User: A histidine in a loop, with acidic residues nearby, marks a site on nitrate reductase from Hyphomicrobiales. The binder is a nanobody, and both chains are numbered sequentially as shown.

Target, possibly one domain of the enzyme: MTKFDNPFAPKFSRLKVKSSEIKGWVRELLSLPDDTPITVAELACRDEGCPDIETVIGVLEPDKPIVKFRLHSTMTEVTKSAVAEATGTKV

Starting nanobody: QVQLVESGGALVQPGGSLRLSCAASGFIVRFSLMRWYRQAPGKEREWVAGISGGKGPTKYEDSVKGRFTISRDDARNTVYLQMNSLKPEDTAVYYCAKTRGVYQGKNPEYWGQGTQVTVSS

Backbone model:
Amino acid sequence: MTKFDNPFAPKFSRLKVKSSEIKGWVRELLSLPDDTPITVAELACRDEGCPDIETVIGVLEPDKPIVKFRLHSTMTEVTKSAVAEATGTKV
Amino acid sequence: QVQLVESGGALVQPGGSLRLSCAASGFIVRFSLMRWYRQAPGKEREWVAGISGGKGPTKYEDSVKGRFTISRDDARNTVYLQMNSLKPEDTAVYYCAKTRGVYQGKNPEYWGQGTQVTVSS
């Protein structure tokens, strides 16, 4: 039995798939080793007058400060081009 | 280099309408939180409206709800503020602002030069 047995799986599965996809884009665009931790989360946008949520990507390279990238959209709306822009790695 | 250039400010009569534009360069507006602020003489700059990335949900300061509309043209990389039913209280310099997307500590906001809106008989 796999993660598909969870009755709430469609929503969590889409977010897990999207999260993994975003992490893959970040790893590729920043040329990160496979073992570099990357986090992706939706957070309430706390900036004054921000209407909704933001997607925050954290990159935890050894011996470096944690770097965070903010995308002012839901996780499902994030594209590879948005990640490239946020990380400064445009093609 | 991030640049924001506001335009469209004018002198209008009460009840009139104006459309402000904020032309952006050096970043993609569709992926950013974009906001309008205003500053009246002798007052602090105050937030007016915001539009988030993606589908572009919006938020408004209470005194402008129903009168002002923030919108975005992704192809032109431009944000707009449509202002209807203008009141003398709306007289101010209007500024477009963008929050920096990368942060290692405290990130500054980017501002345009502003455009003057004057509502007077």

How do they meet?

Reply: All structures here are computed, and each effect reflects a model's assessment of the interface rather than a measurement. That histidine, the target's His72, contacts the nanobody's CDR1 and CDR2. The target's loop from Asp47 to Asp52 lies against both CDRs and the framework, while CDR3 makes backbone hydrogen bonds to the target strand carrying Lys68 and Arg70. CDR1 also reaches the target helix bearing Glu85.

User: The first round is Leu33Trp/Gly54Lys. The binder's Leu33 rests against the target's Asp47, Cys50 and His72, while Gly54 grazes His72, Ser73 and Glu77. Is this variant worse at binding than the start?

Reply: Yes, it is predicted to be far worse, with no reliable bound arrangement. Tryptophan may overfill leucine's space, though the lysine could also be responsible. The start remains the running best.

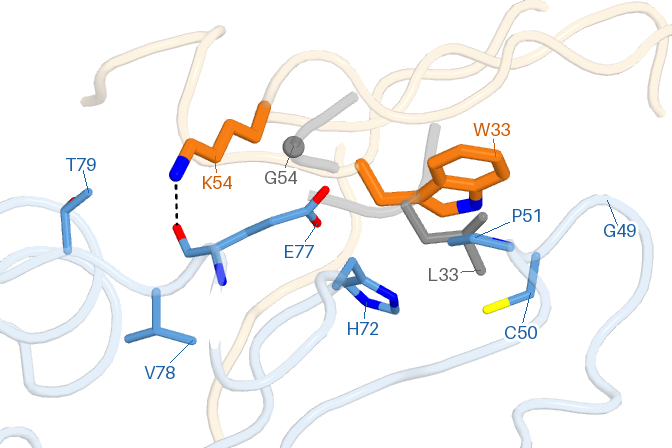
Leu33Trp/Gly54Lys near the target's Cys50, His72 and Glu77, with old side chains gray, new ones orange and target residues blue. In every panel, a dashed line is a polar contact in that particular model; the text counts only contacts that most of the models share.

User: In CDR2, Pro57 lies against the target's Pro51 and Asp52. Does Pro57Ser weaken binding?

Reply: No, predicted binding looks unaffected, and proline stays. Serine keeps the Pro51 contact and hydrogen bonds to Asp52, but the binder's Ser52 loses its bond to the His72 backbone. Gain and loss may cancel.

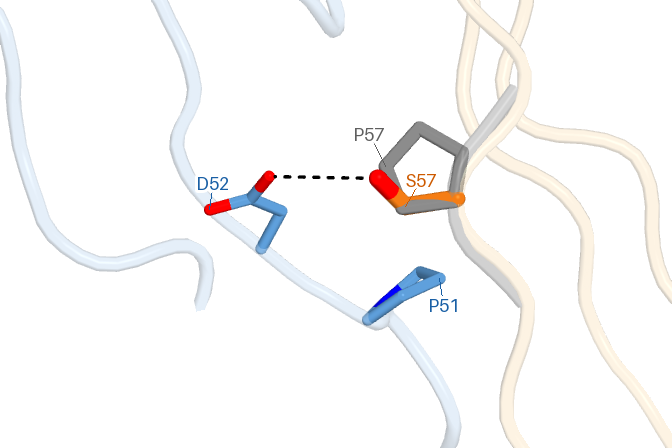
Pro57Ser beside the target's Pro51 and Asp52.

User: Leu33Tyr/Val102Gln replaces the leucine beside His72 and a CDR3 valine touching the target's Phe69. How is the thermodynamic favourability of binding affected?

Reply: It drops sharply in the prediction, and the pair is discarded. The nanobody cannot be placed with confidence. An aromatic ring may crowd position 33, or polar glutamine may suit Phe69 poorly.

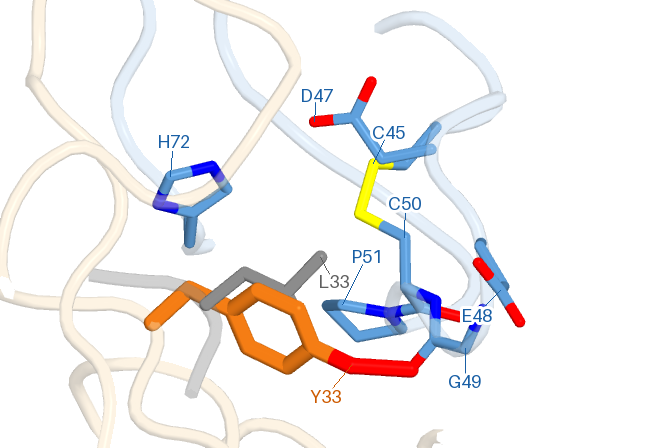
Leu33Tyr near the target's Asp47, Cys50 and His72.

User: Thr99 in CDR3 only brushes the target's Asp47 and Arg70. Is Thr99Tyr worse at binding than the running best?

Reply: Yes, it is computed to be much worse, so threonine stays. No dependable complex emerges, but a broad, rigid ring plausibly fails to fit beside those charged side chains.

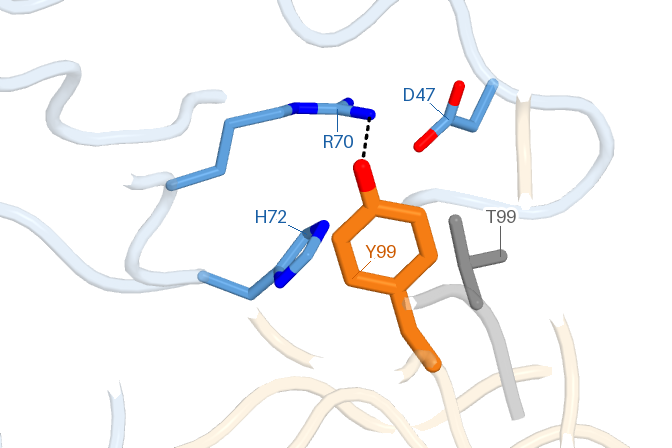
Thr99Tyr with the target's Asp47, Arg70 and His72.

User: Gly50 in CDR2 has faint contact with the target's Gly49 and Pro51. Does Gly50Tyr weaken binding?

Reply: Yes, predicted binding weakens greatly, and the substitution is dropped. Its contacts are uncertain. Glycine's lack of a side chain may be what lets the target loop approach.

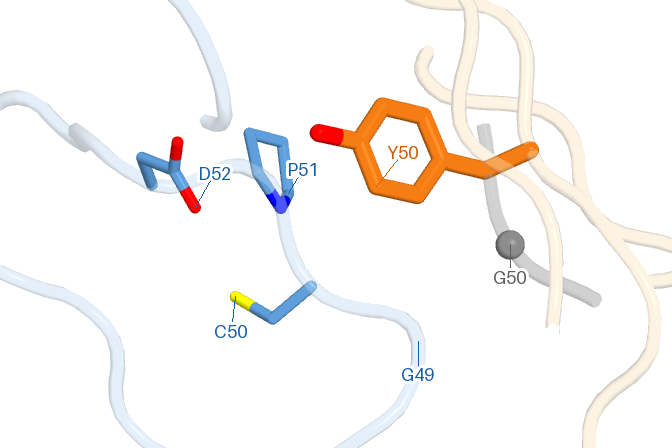
Gly50Tyr by the target loop from Gly49 to Asp52.

User: How does Gly50Arg, at that same lightly touching position, affect the favourability of binding?

Reply: It falls steeply in the model, again without a trustworthy placement, so glycine stays. A flexible, charged chain fares as badly as a ring, which suggests a shortage of room.

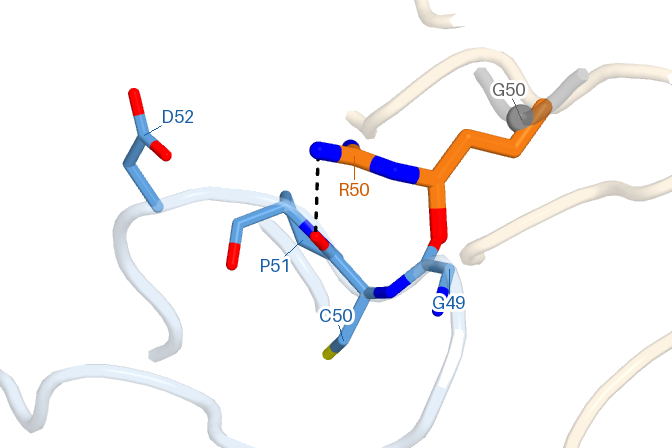
Gly50Arg by the target's Gly49, Cys50, Pro51 and Asp52.

User: Ile28 in CDR1 skims the target's Glu85, as Thr99 does Asp47 and Arg70. Is Ile28Trp/Thr99Glu a poorer binder than the running best?

Reply: Yes, it is predicted to be worse and is set aside. Glutamate might be repelled by Asp47, or tryptophan might crowd the helix. Without a reliable structure or separate variants, neither can be singled out.

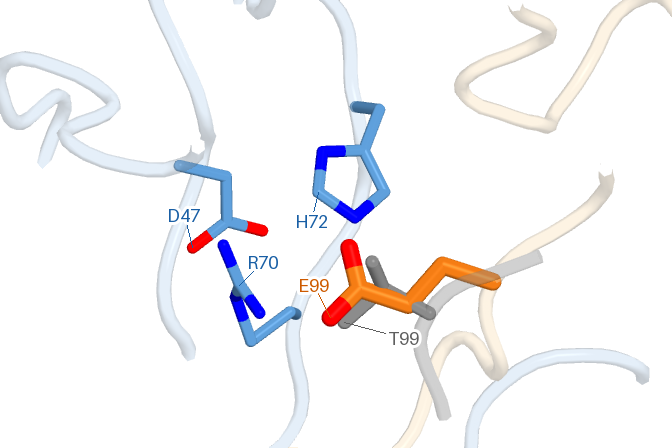
Thr99Glu near the target's Asp47, Arg70 and His72.

User: Does Val102Ile, at the binder's contact with the target's Phe69, weaken binding?

Reply: No, modelled binding is about the same, and valine stays. Isoleucine also leans on Phe69, so its extra carbon seems to add little to an existing hydrophobic contact.

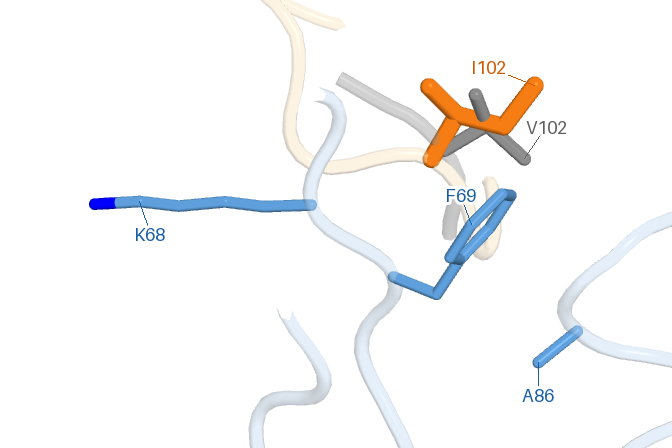
Val102Ile with the target's Lys68, Phe69 and Ala86.

User: The binder's Lys55 and Gly101 hydrogen bond through their backbones to the target's Glu77 and Arg70, respectively. What does Lys55Arg/Gly101Asn do to the favourability of binding?

Reply: It goes up in the prediction, making this the running best. Both backbone bonds persist, while Asn101 adds a side-chain hydrogen bond to the Arg70 backbone and meets the target's Ala86. That may secure CDR3 against the strand, although the pair does not reveal each substitution's share.

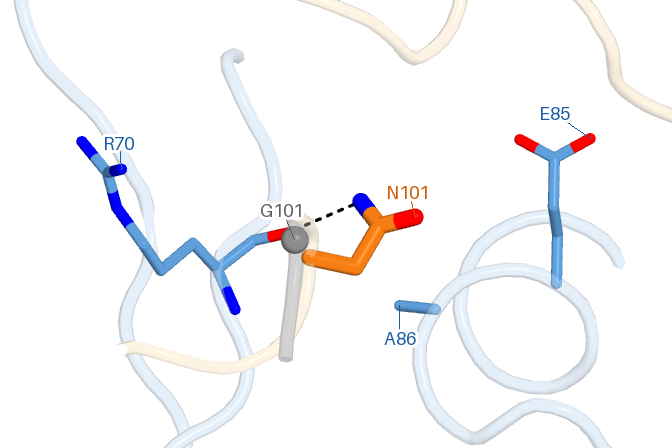
Gly101Asn with the target's Arg70, Glu85 and Ala86.

User: On this background, the binder's Pro57 still touches Pro51 and Asp52. Is Pro57Ser worse than the running best?

Reply: No, its predicted binding is equivalent, and it is not kept. Serine touches both target residues and hydrogen bonds to Asp52, but the binder's Ser52 again loses its bond to His72, apparently an even trade.

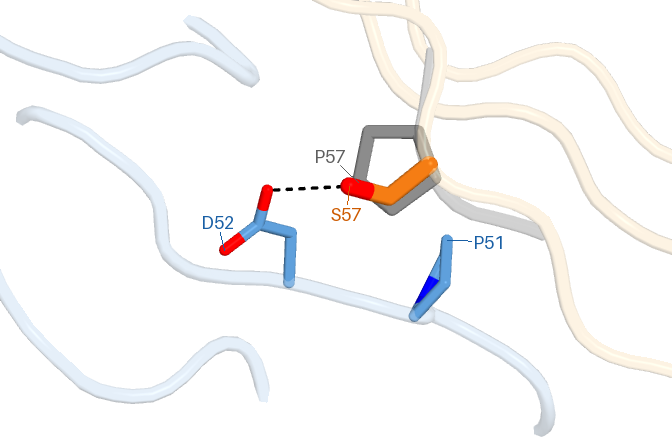
Pro57Ser against the target's Pro51 and Asp52.

User: The binder's Phe31 now rests on the target's Ala82, and Gly53 bonds backbone to backbone with His72. Does Phe31Val/Gly53Tyr weaken binding?

Reply: Yes, severely in the prediction, so neither is carried forward. No convincing complex forms. Tyrosine may prevent the close backbone approach that glycine allows, while valine may be too short to reach the helix.

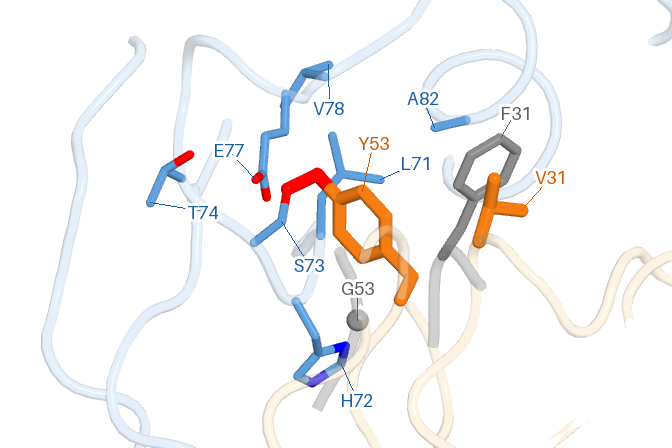
Phe31Val/Gly53Tyr near the target's His72, Ser73, Glu77 and Ala82.

User: The binder's Ser32 lightly contacts the target's His72 and Glu85, and Thr58 just reaches Pro51. How does Ser32Ala/Thr58Arg affect the favourability of binding?

Reply: It is essentially unchanged in the model, and the running best stands. Ala32 only grazes His72, and Arg58 Pro51, so both seem peripheral. A salt bridge appears between the binder's Arg35 and the target's Asp47, and the contacts do not explain why it brings no gain.

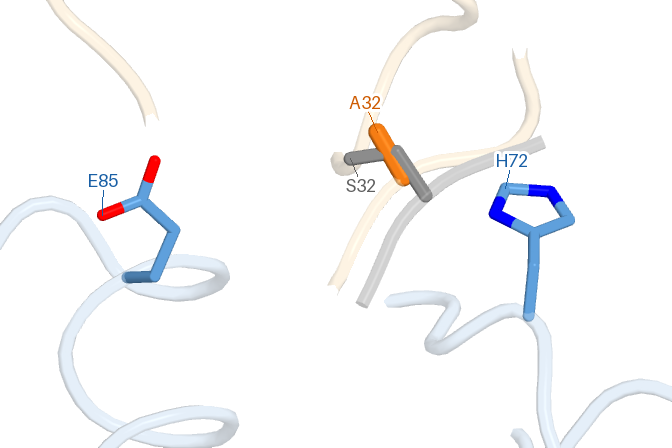
Ser32Ala near the target's His72 and Glu85.

User: Phe31His changes the binder's ring that sits on Ala82. Is this variant worse at binding than the running best?

Reply: No, it is predicted to be better and becomes the running best. His31 lies against the target's Ser81, Ala82 and Glu85 and hydrogen bonds to Glu85. A flat ring that can also donate a hydrogen bond probably suits this partly polar helix face better than phenylalanine does.

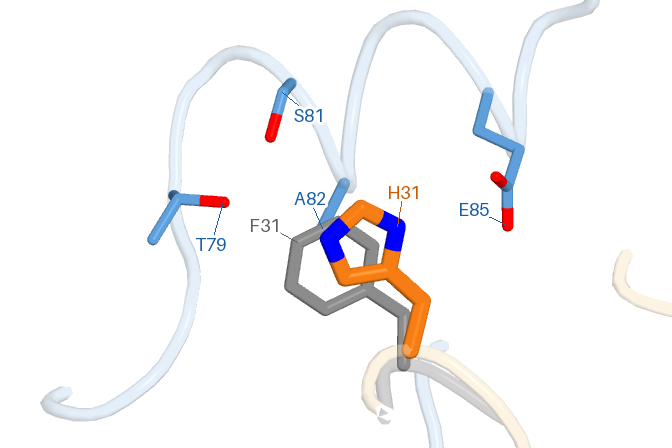
Phe31His with the target's Ser81, Ala82 and Glu85.

User: The binder's Thr99 now sits against the target's His72. Does Thr99Arg weaken binding?

Reply: No, computed binding looks unaffected, and threonine stays. Arginine keeps the His72 contact and forms a salt bridge with the target's Asp47, which the binder's Leu33 also regains as a contact. However, its positive charge lies near the target's Arg70, possibly offsetting the attraction. Flexibility may let it fit where tyrosine seemingly cannot.

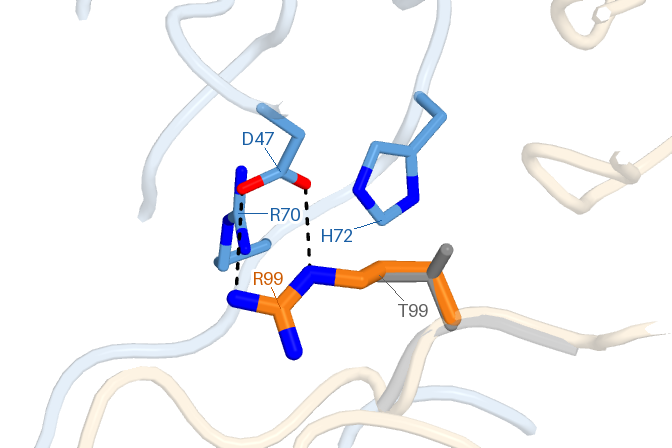
Thr99Arg among the target's Asp47, Arg70 and His72.

User: His31Lys/Val102Leu alters the binder's hydrogen bond partner for Glu85 and its contact with Phe69. What happens to the favourability of binding?

Reply: It is expected to fall a long way, and the pair is rejected. The bound arrangement is unresolved. Although lysine complements glutamate's charge, it may lose the ring's fit against the helix; this round alone cannot exclude an effect of leucine.

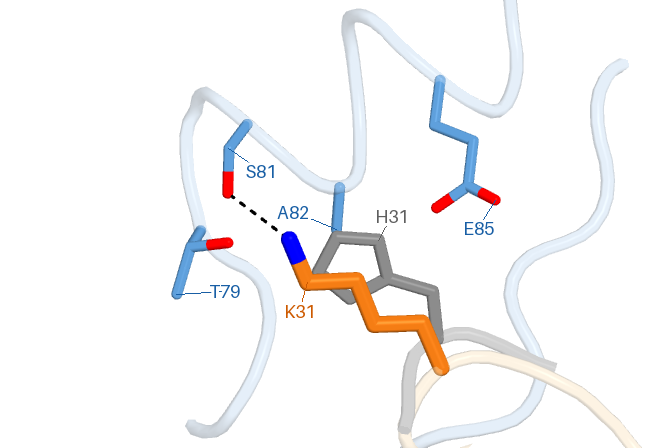
His31Lys near the target's Ser81, Ala82 and Glu85.

User: Ser52 in CDR2 touches the target's Pro51 and hydrogen bonds to the His72 backbone. Is Ser52Asn worse at binding than the running best?

Reply: No, predicted binding is better, and the substitution is carried forward. Asn52 gives up that bond but nestles against Pro51 and His72, hydrogen bonding to the target's Asp52 and the backbone of its Ile53. The longer amide side chain seems to reach partners that serine cannot.

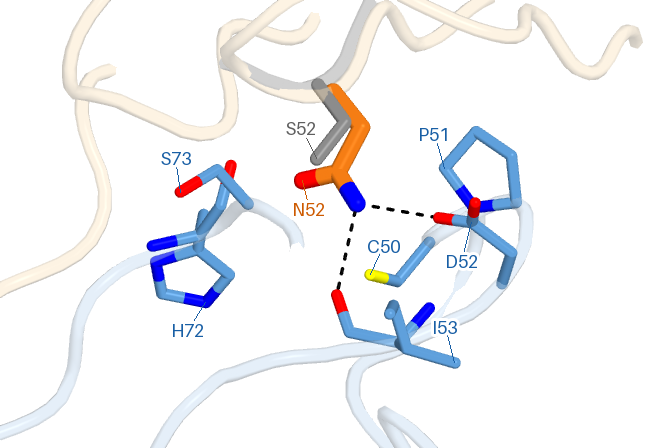
Ser52Asn with the target's Pro51, Asp52, Ile53 and His72.

User: With Asn52 in place, does Pro57Ser, at the binder's contact with Pro51 and Asp52, weaken binding?

Reply: No, modelled binding is about level, so proline remains. Serine touches Pro51 and hydrogen bonds to Asp52, this time with no bond lost elsewhere. The new bond may simply be worth about as much as proline's packing and rigidity.

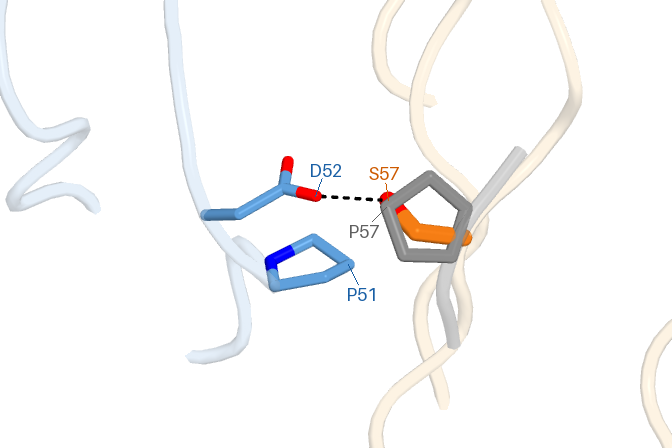
Pro57Ser next to the target's Pro51 and Asp52.

User: How does Val102Leu alone, replacing the valine on the target's Phe69, affect the favourability of binding?

Reply: It is predicted to be about the same, and valine is retained. Leucine still meets Phe69, though the binder's Tyr103 loses contact with the target's Val56. This tolerance points to lysine as the likelier cause of the His31Lys/Val102Leu result, albeit on a slightly different background.

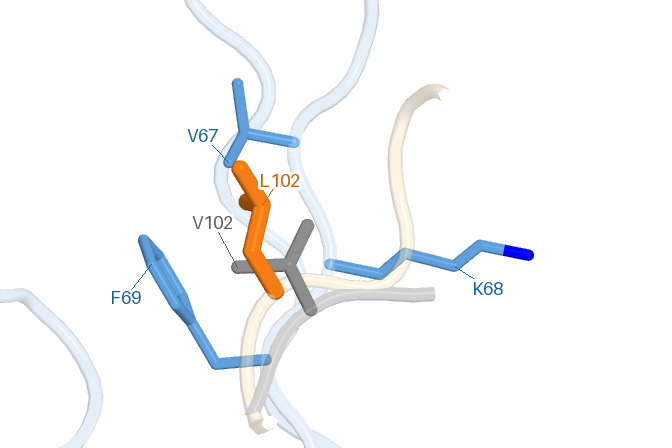
Val102Leu beside the target's Val67, Lys68 and Phe69.

User: Which design is best overall?

Reply: The one carrying Phe31His/Ser52Asn/Lys55Arg/Gly101Asn. It is predicted to bind far better than the start, with moderate confidence in the modelled interface.

Its sequence: QVQLVESGGALVQPGGSLRLSCAASGFIVRHSLMRWYRQAPGKEREWVAGINGGRGPTKYEDSVKGRFTISRDDARNTVYLQMNSLKPEDTAVYYCAKTRNVYQGKNPEYWGQGTQVTVSS

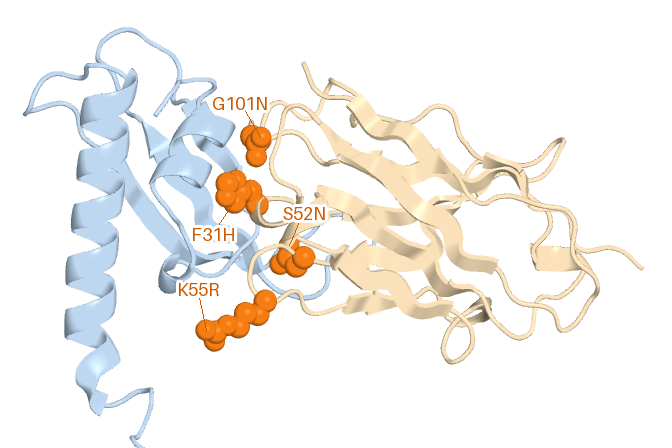
The whole final complex, with the target pale blue, the binder pale orange and side chains that differ from the start as orange spheres.

User: What does this target want from a binder?

Reply: The predictions favour moderately sized polar side chains that both pack and hydrogen bond: histidine at binder position 31 for the target's Glu85 helix, and asparagine at 52 for its Pro51, Asp52, Ile53 and His72. Asparagine at 101, facing the Arg70 backbone, is favoured together with arginine at 55.

Around these, the binder's Leu33, Arg35, Trp47 and Lys59 hold the acidic loop, Gly53 pairs with the His72 backbone, and Tyr103 lies along the target's strands, bonding to Glu54 and the Lys68 backbone. Binder position 102 accepts valine, isoleucine or leucine against Phe69, and 57 accepts proline or serine.

The predictions disfavour large side chains at binder position 50 and tyrosine at 99. Paired substitutions also suggest avoiding aromatics at 33 and 53, and lysine at 31. Added salt bridges to the target's Asp47 bring no clear predicted gain, so fit appears to matter more here than charge matching alone.